User: The target is a T9SS type A sorting domain-containing protein from the Bacteroidota/Chlorobiota group, possibly just one domain of it: MFIQVNSENIFEAYSFEMYSLTGTLILSGNLQQQELHALNLNSIPSGIYLIRIHTNGVTKQIEKIVKE

The starting design is an 80-residue minibinder: SNPRVAAREDEIFSMVLDLLDEAELEAMFNAILAAAHRGENTMNYRSVKRNLGKPDEVLTDAELRGFFDRAIAPARARRQ

Co-folded model of the target and the binder:
């Protein structure tokens, strides 16, 4: 499973948080100067999830992910 | 109760309401309702409670339904 981060500001250190539809935090981590990041979601049930991309707590991007 | 955490939770919730379509919003509210019936005080359930001015209460099904109907109305209007 891959996520894509908006690359307009590749020099900032970004972090991600993945949430279920109820807002439960499923997974989080740091992203480094890359547009595409591989995530291991094999143990996660199929459904809709939300990825928050932030820097120093300031939200930059929220994306919807449909896991098959 | 921590105002900074609550503000972040509500920001995420608001952005999600703008991001999801009608069917996805229905799925989200069904998930929130099911979790609340299990006694889970999930992040999005806390945001619904704060939006209703009832942060320390357990909401009735009618209160959740009412919030959901109002929250989905903009998405429904965009769909024909």
């Amino acid at each position: 499973m891959f996520i894509q981060v908006n690359s307009e500001n590749i020099f900032e250190a970004y972090s991600f948080e993945m949430y279920s539809l109820t807002g439960t935090l499923i997974l989080s981590g740091n992203l480094q100067q890359q547009e595409l990041h591989a995530l291991n979601l094999n143990s996660i049930p199929s459904g809709i999830y939300l990825i928050r991309i932030h820097t120093n707590g300031v939200t930059k991007q929220i994306e919807k992910i449909v896991k098959e | 109760s921590n105002p900074r955490v609550a503000a972040r939770e509500d920001e995420i919730f608001s952005m999600v309401l703008d991001l999801l379509d009608e069917a996805e919003l229905e799925a989200m509210f069904n998930a929130i309702l099911a979790a609340a019936h299990r006694g889970e005080n999930t992040m999005n359930y806390r945001s619904v409670k704060r939006n209703l001015g009832k942060p320390d209460e357990v909401l009735t099904d009618a209160e959740l339904r009412g919030f959901f109907d109002r929250a989905i109305a903009p998405a429904r209007a965009r769909r024909q």

Where do they meet?

Reply: The structures and effects described here are computed, so real binding may differ. Binder helix 1 lies across the target's strands, with I12, M15, V16 and L19 covering a surface that includes target L50, R52, T59 and I62. From helix 2, binder E24 forms a salt bridge with target K64. Binder M28, I32 and T42 to N44 gather around the target's loop at L21, T22 and G23.

User: Does M28I compromise binding relative to the starting design?

Reply: Yes, it severely compromises predicted binding. M28, in helix 2, rests against target L21, and with isoleucine there is no reliable placement of the binder. A side chain that branches near the backbone may fit poorly where flexible methionine does. The starting sequence remains the working design.

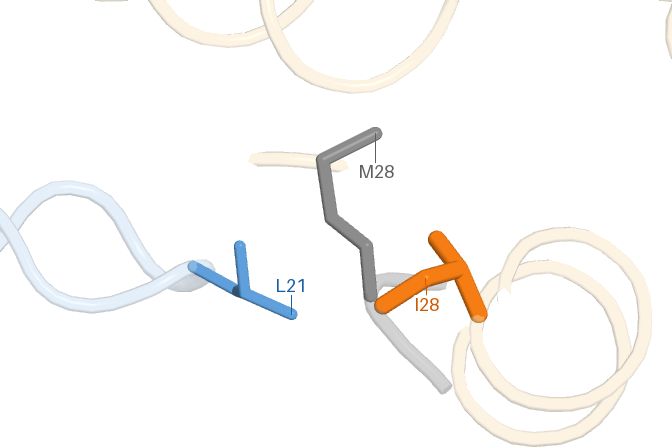
M28I beside target L21, with the old side chain in gray, the new one in orange and the target's residues in blue. Only one of the repeated predictions is pictured each time, with dashes for its possible hydrogen bonds; the text counts only contacts that most of the models share.

User: Compared with the working design, does N51Q/A75S improve binding?

Reply: Yes, predicted binding improves, and this becomes the working design. Position 51 in helix 3 and position 75 in helix 4 make no lasting target contact before or after. Elsewhere, binder R8 gains a hydrogen bond to the backbone of target G57 and stops packing against target R52, while binder I12 loses target Y19. These shifts don't clearly explain the gain, and neither substitution can be credited alone.

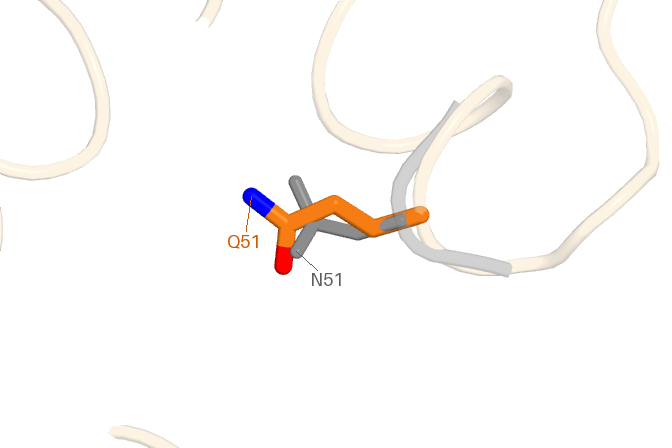
N51Q, with no target residue near enough to be drawn.

User: What's the binding outcome of A27L?

Reply: A large predicted reduction. A27, in helix 2, only grazes target L21, and the leucine variant has no dependable bound arrangement. There may be room here for only a small side chain, so alanine stays.

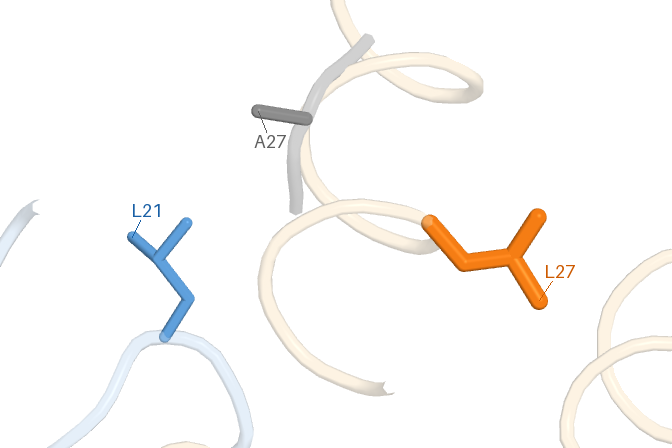
A27L near target L21, with the variant overlaid on the earlier design's pose.

User: What does I12V do to the strength of the complex?

Reply: It is predicted to weaken it. I12, in helix 1, lies against target R52, whereas the shorter valine only brushes target R52 and I62. Binder R8 regains its packing with target R52, but that apparently doesn't make up for the lost reach. I12 is kept.

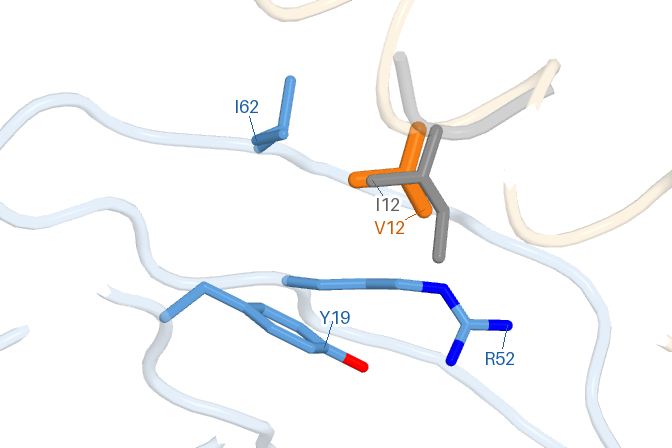
I12V with target Y19, R52 and I62.

User: What would you expect if M28Y were applied to the binder?

Reply: Expect much weaker binding, probably. M28 touches target L21 only lightly in the working design, yet tyrosine leaves the binder's placement uncertain. Since both a branched and an aromatic replacement fare badly, methionine's slender, adaptable shape may be what matters. It stays.

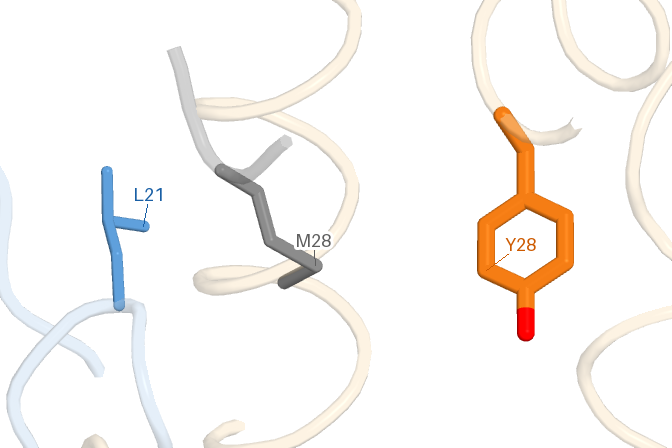
M28Y near target L21, with the variant superimposed on the earlier design's pose.

User: If N44F were made, would binding suffer?

Reply: No, predicted binding would actually improve, and F44 joins the working design. In helix 3, N44 hydrogen-bonds to the backbone of target L21. Phenylalanine gives that up, keeps the packing and backbone-to-backbone hydrogen bond with target T22, and adds packing against target L21, G23 and L50. Binder T42 also gains a hydrogen bond to the target T22 backbone, while binder R8 loses its bond to target G57. The ring probably helps by covering a nonpolar patch between loop and strand.

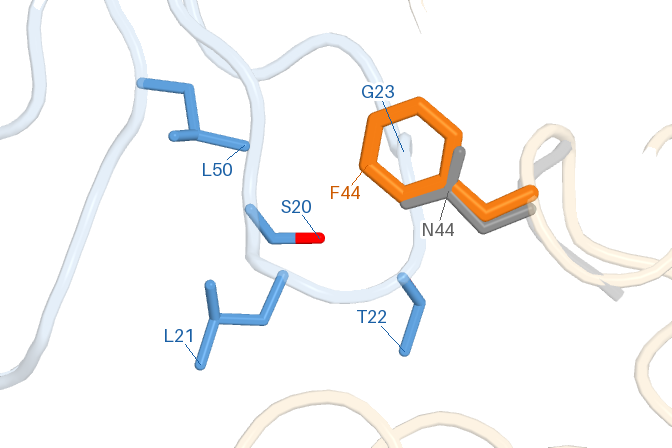
N44F among target S20, L21, T22, G23 and L50.

User: Does L19M compromise binding relative to the working design?

Reply: No, it roughly matches it in the prediction. Either side chain reaches from helix 1 to target I62, E63 and K64, as suits nonpolar residues of similar size. Binder E24 picks up contact with target I48 without evident benefit, and L19 is retained.

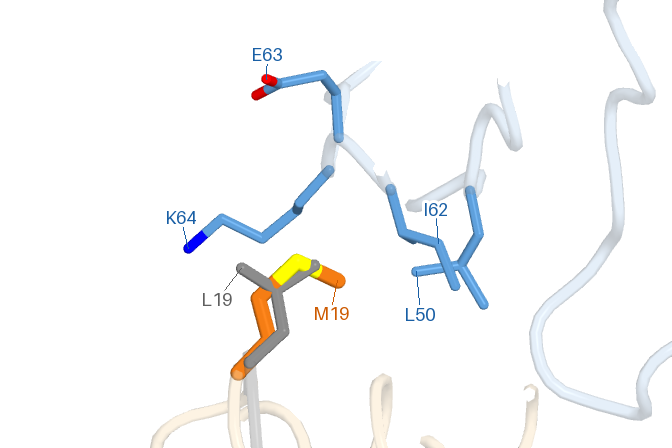
L19M with target L50, I62, E63 and K64.

User: Compared with the working design, does the M15R variant bind better?

Reply: No, predicted binding is on a par. Arginine lies on target T59 and I62 as this helix 1 methionine does, presumably using the hydrocarbon part of its side chain. Binder E11 gains a hydrogen bond to target T59, but with no overall gain, M15 stays.

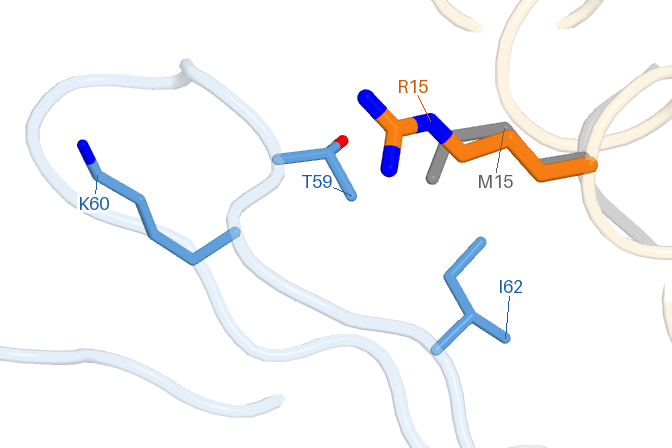
M15R with target T59, K60 and I62.

User: What's the binding outcome of E24D?

Reply: No meaningful shift is predicted. The shorter aspartate loses glutamate's packing against target K64 but preserves the salt bridge, which suggests that the packing is dispensable when the charges still pair. The working design keeps E24.

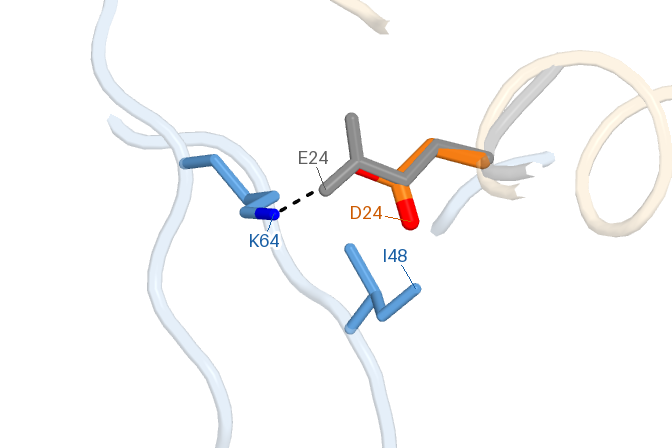
E24D with target I48 and K64.

User: What does R8Q/E11R do to the strength of the complex?

Reply: Nothing notable, as modelled. In helix 1, Q8 removes a positive charge close to target R52 and just skims target R52 and G57. E11 has a faint contact with target T59, while R11 has no consistent partner. Relieving the like-charge pairing brings no visible benefit in this combination, and neither substitution is adopted.

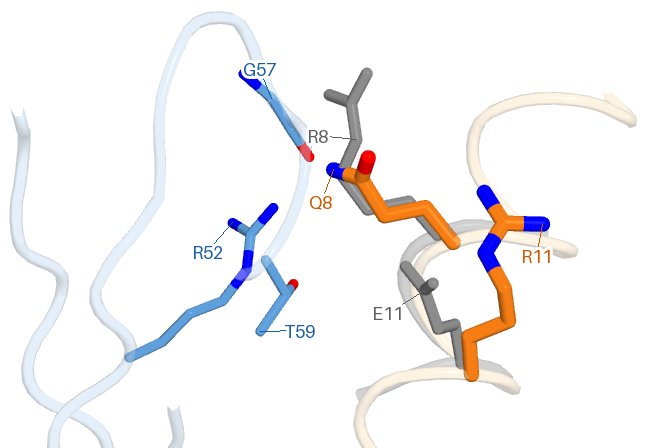
R8Q/E11R with target R52, G57 and T59.

User: What would you expect from L20W/I32Y?

Reply: Expect much weaker binding, most likely. L20, in a binder loop, contacts target K64, and tryptophan extends that to target L21, I48 and L50, while binder V16 loses target I62. In helix 2, Y32 rests on target T22 as I32 does. Broader contact is no guarantee of a better fit, though this pair alone can't show which substitution is responsible. Both are dropped.

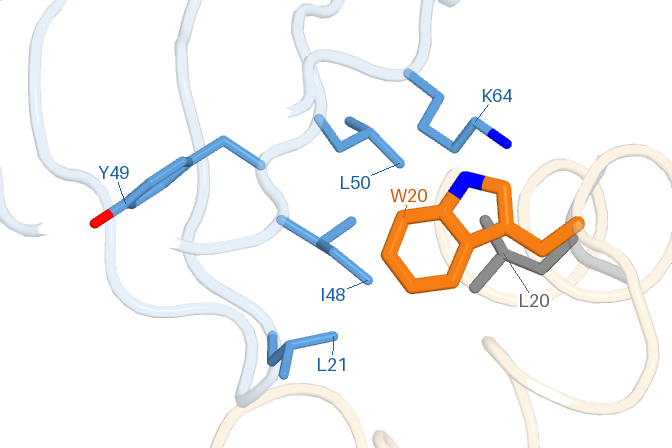
L20W with target L21, I48, Y49, L50 and K64.

User: If I12Y/I32Y were made, would binding suffer?

Reply: Yes, predicted binding would suffer badly. Y12 keeps target R52 and adds target Y19 and I62, and Y32 stays on target T22. Binder R8 and E24 gain contact with target G57 and I48, respectively, but binder V16 loses target I62 and binder L19 loses target E63. Helix 1 may be sitting differently, though the cause isn't isolated. Neither substitution is kept.

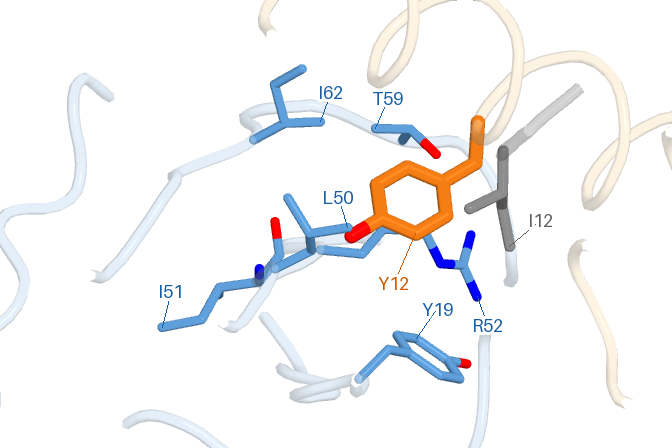
I12Y with target residues including Y19, R52 and I62.

User: Does I32Y alone compromise binding?

Reply: Yes, it greatly compromises predicted binding, so I32 stays. Tyrosine retains the contact with target T22 and even adds a hydrogen bond to the backbone of target L21, so the contacts don't explain the loss. I32Y could be enough to account for both preceding results, which leaves the individual effects of L20W and I12Y unknown.

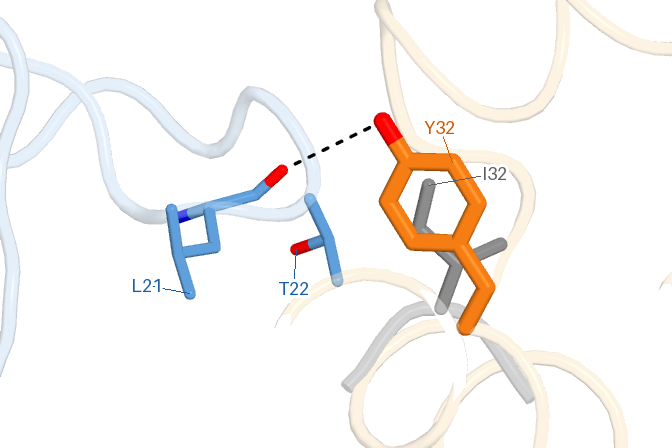
I32Y beside target L21 and T22.

User: Compared with the working design, does A31N/F44M improve binding?

Reply: No, predicted binding declines. Position 31, in helix 2, only grazes target L21 and T22 with either residue. M44 holds on to target T22 and G23, including the backbone bond to T22, but lacks the ring's contacts with target L21 and L50. Binder T42 loses its hydrogen bond to target T22 as binder M43 gains one, and binder R8 and E11 engage target R52 and T59. The lost ring packing is a plausible cause, though A31N may contribute. The pair is set aside.

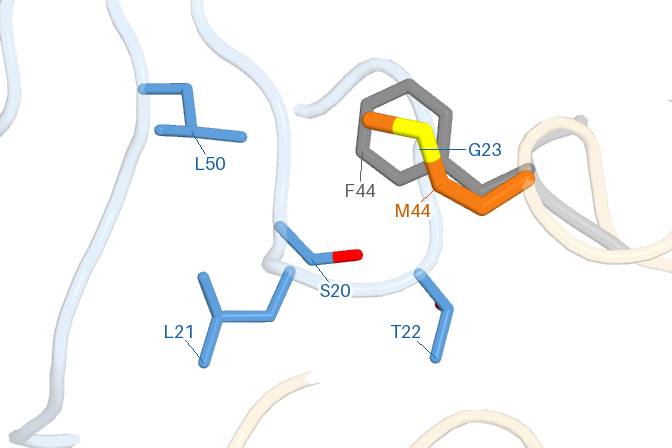
F44M among target S20, L21, T22, G23 and L50.

User: What's the binding outcome of M15R/E24D?

Reply: No appreciable shift in predicted binding, as with each alone. R15 still covers target T59 and I62, D24 keeps the salt bridge to target K64 without the packing, and binder E11 again bonds to target T59. Combining them reveals no hidden benefit, so the working design is unchanged.

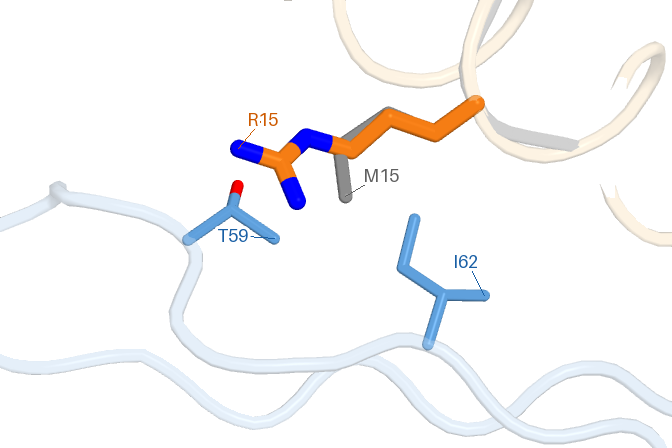
M15R beside target T59 and I62.

User: What does V16A/F44N do to the strength of the complex?

Reply: It sharply weakens the modelled complex. V16, in helix 1, sits against target L50 and I62, and F44 spans target L50 and the loop. Neither replacement keeps a stable target contact, and the binder docks differently. N44 does contact the loop in earlier designs that have V16, so trimming both residues around target L50 may be what unseats the binder. V16 and F44 remain.

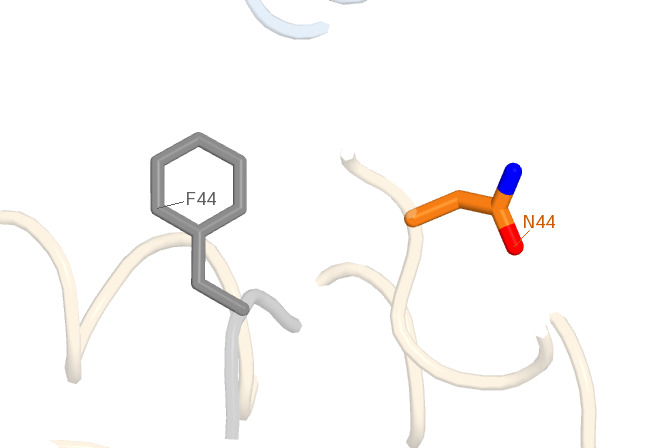
F44N, with the old binder overlaid on the variant's pose and no target residue near enough to be drawn.

User: What would you expect if E11A/F44H were applied?

Reply: Expect far weaker binding, probably. A11 gives up a slight contact with target T59. H44 keeps target G23 and T22, backbone bond included, but loses target L21 and L50, and binder T42 loses its hydrogen bond to target T22. A smaller, more polar ring probably suits those leucines less well, although the effect of E11A isn't separated. Neither is carried forward.

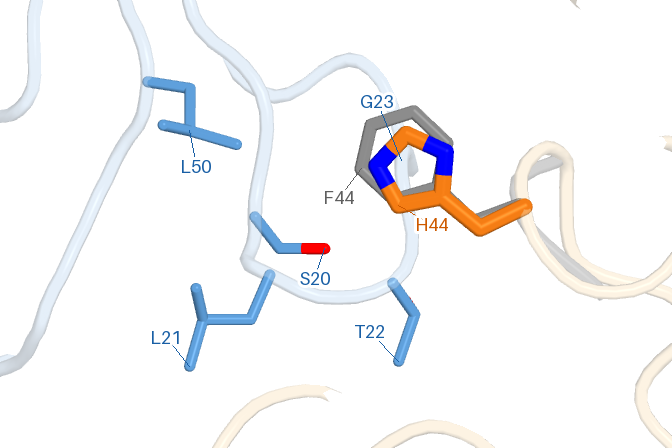
F44H among target S20, L21, T22, G23 and L50.

User: If M15F were made, would binding suffer?

Reply: No, it is predicted to hold steady. Phenylalanine covers target T59 and I62 just as methionine and arginine do, suggesting that this position accepts quite different large side chains. M15 stays.

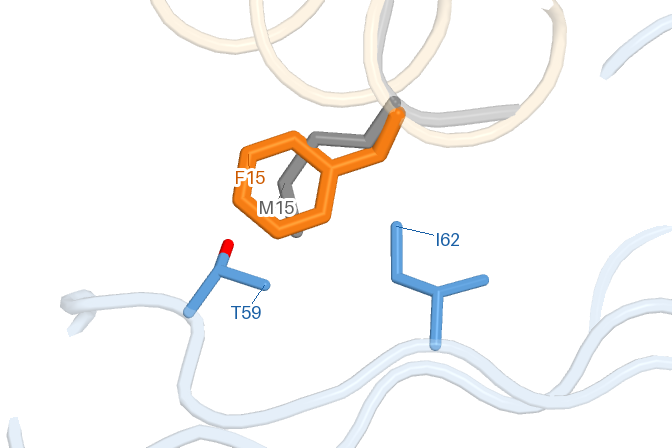
M15F beside target T59 and I62.

User: Does A31V compromise binding relative to the working design?

Reply: No, predicted binding about matches it. Valine turns alanine's glancing contact with target L21 and T22 into fuller packing, and binder E24 reaches target I48, but binder T42 loses its hydrogen bond to the target T22 backbone. These changes may offset each other, and A31 is kept.

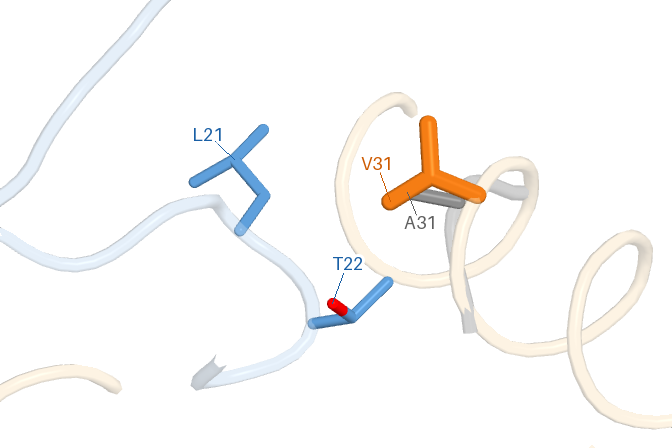
A31V beside target L21 and T22.

User: Which design comes out best overall?

Reply: The one carrying N44F/N51Q/A75S. It is predicted to be far better than the start, and its interface is modelled with confidence. Its sequence is: SNPRVAAREDEIFSMVLDLLDEAELEAMFNAILAAAHRGENTMFYRSVKRQLGKPDEVLTDAELRGFFDRAIAPSRARRQ

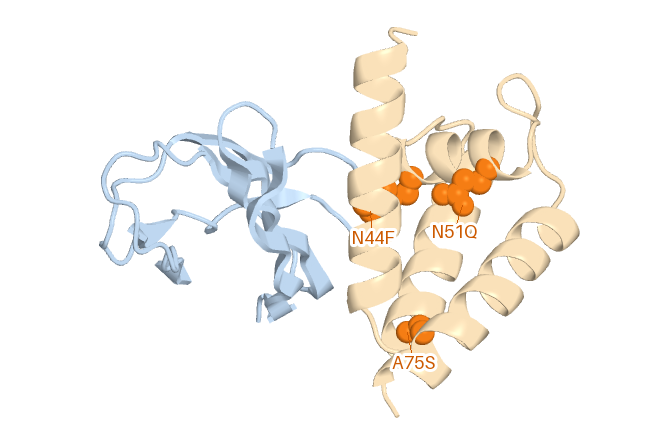
The whole final complex, with the target in pale blue, the binder in pale orange and the side chains of N44F/N51Q/A75S as orange spheres.

User: What does this target want from a binder?

Reply: The predictions favor nonpolar coverage of the target's strands together with a close fit around its L21 to G23 loop. Phenylalanine at binder position 44 links the two, reaching target L21 and L50 while its backbone bonds to target T22. Binder T42 and M43 add contacts beside it, and helix 2 does best with small A27, flexible M28 and aliphatic I32. On the strands, the favored arrangement has binder I12 against target R52 and binder V16 against target L50 and I62. Binder Q51 and S75 help as a pair, for reasons the contacts leave unclear.

There is more freedom elsewhere in the binder: methionine, arginine or phenylalanine at 15, leucine or methionine at 19, alanine or valine at 31, and either acidic residue at 24 to pair with target K64. The predictions argue against valine at 12, leucine at 27, isoleucine or tyrosine at 28, tyrosine at 32, and combinations that give up the phenylalanine at 44.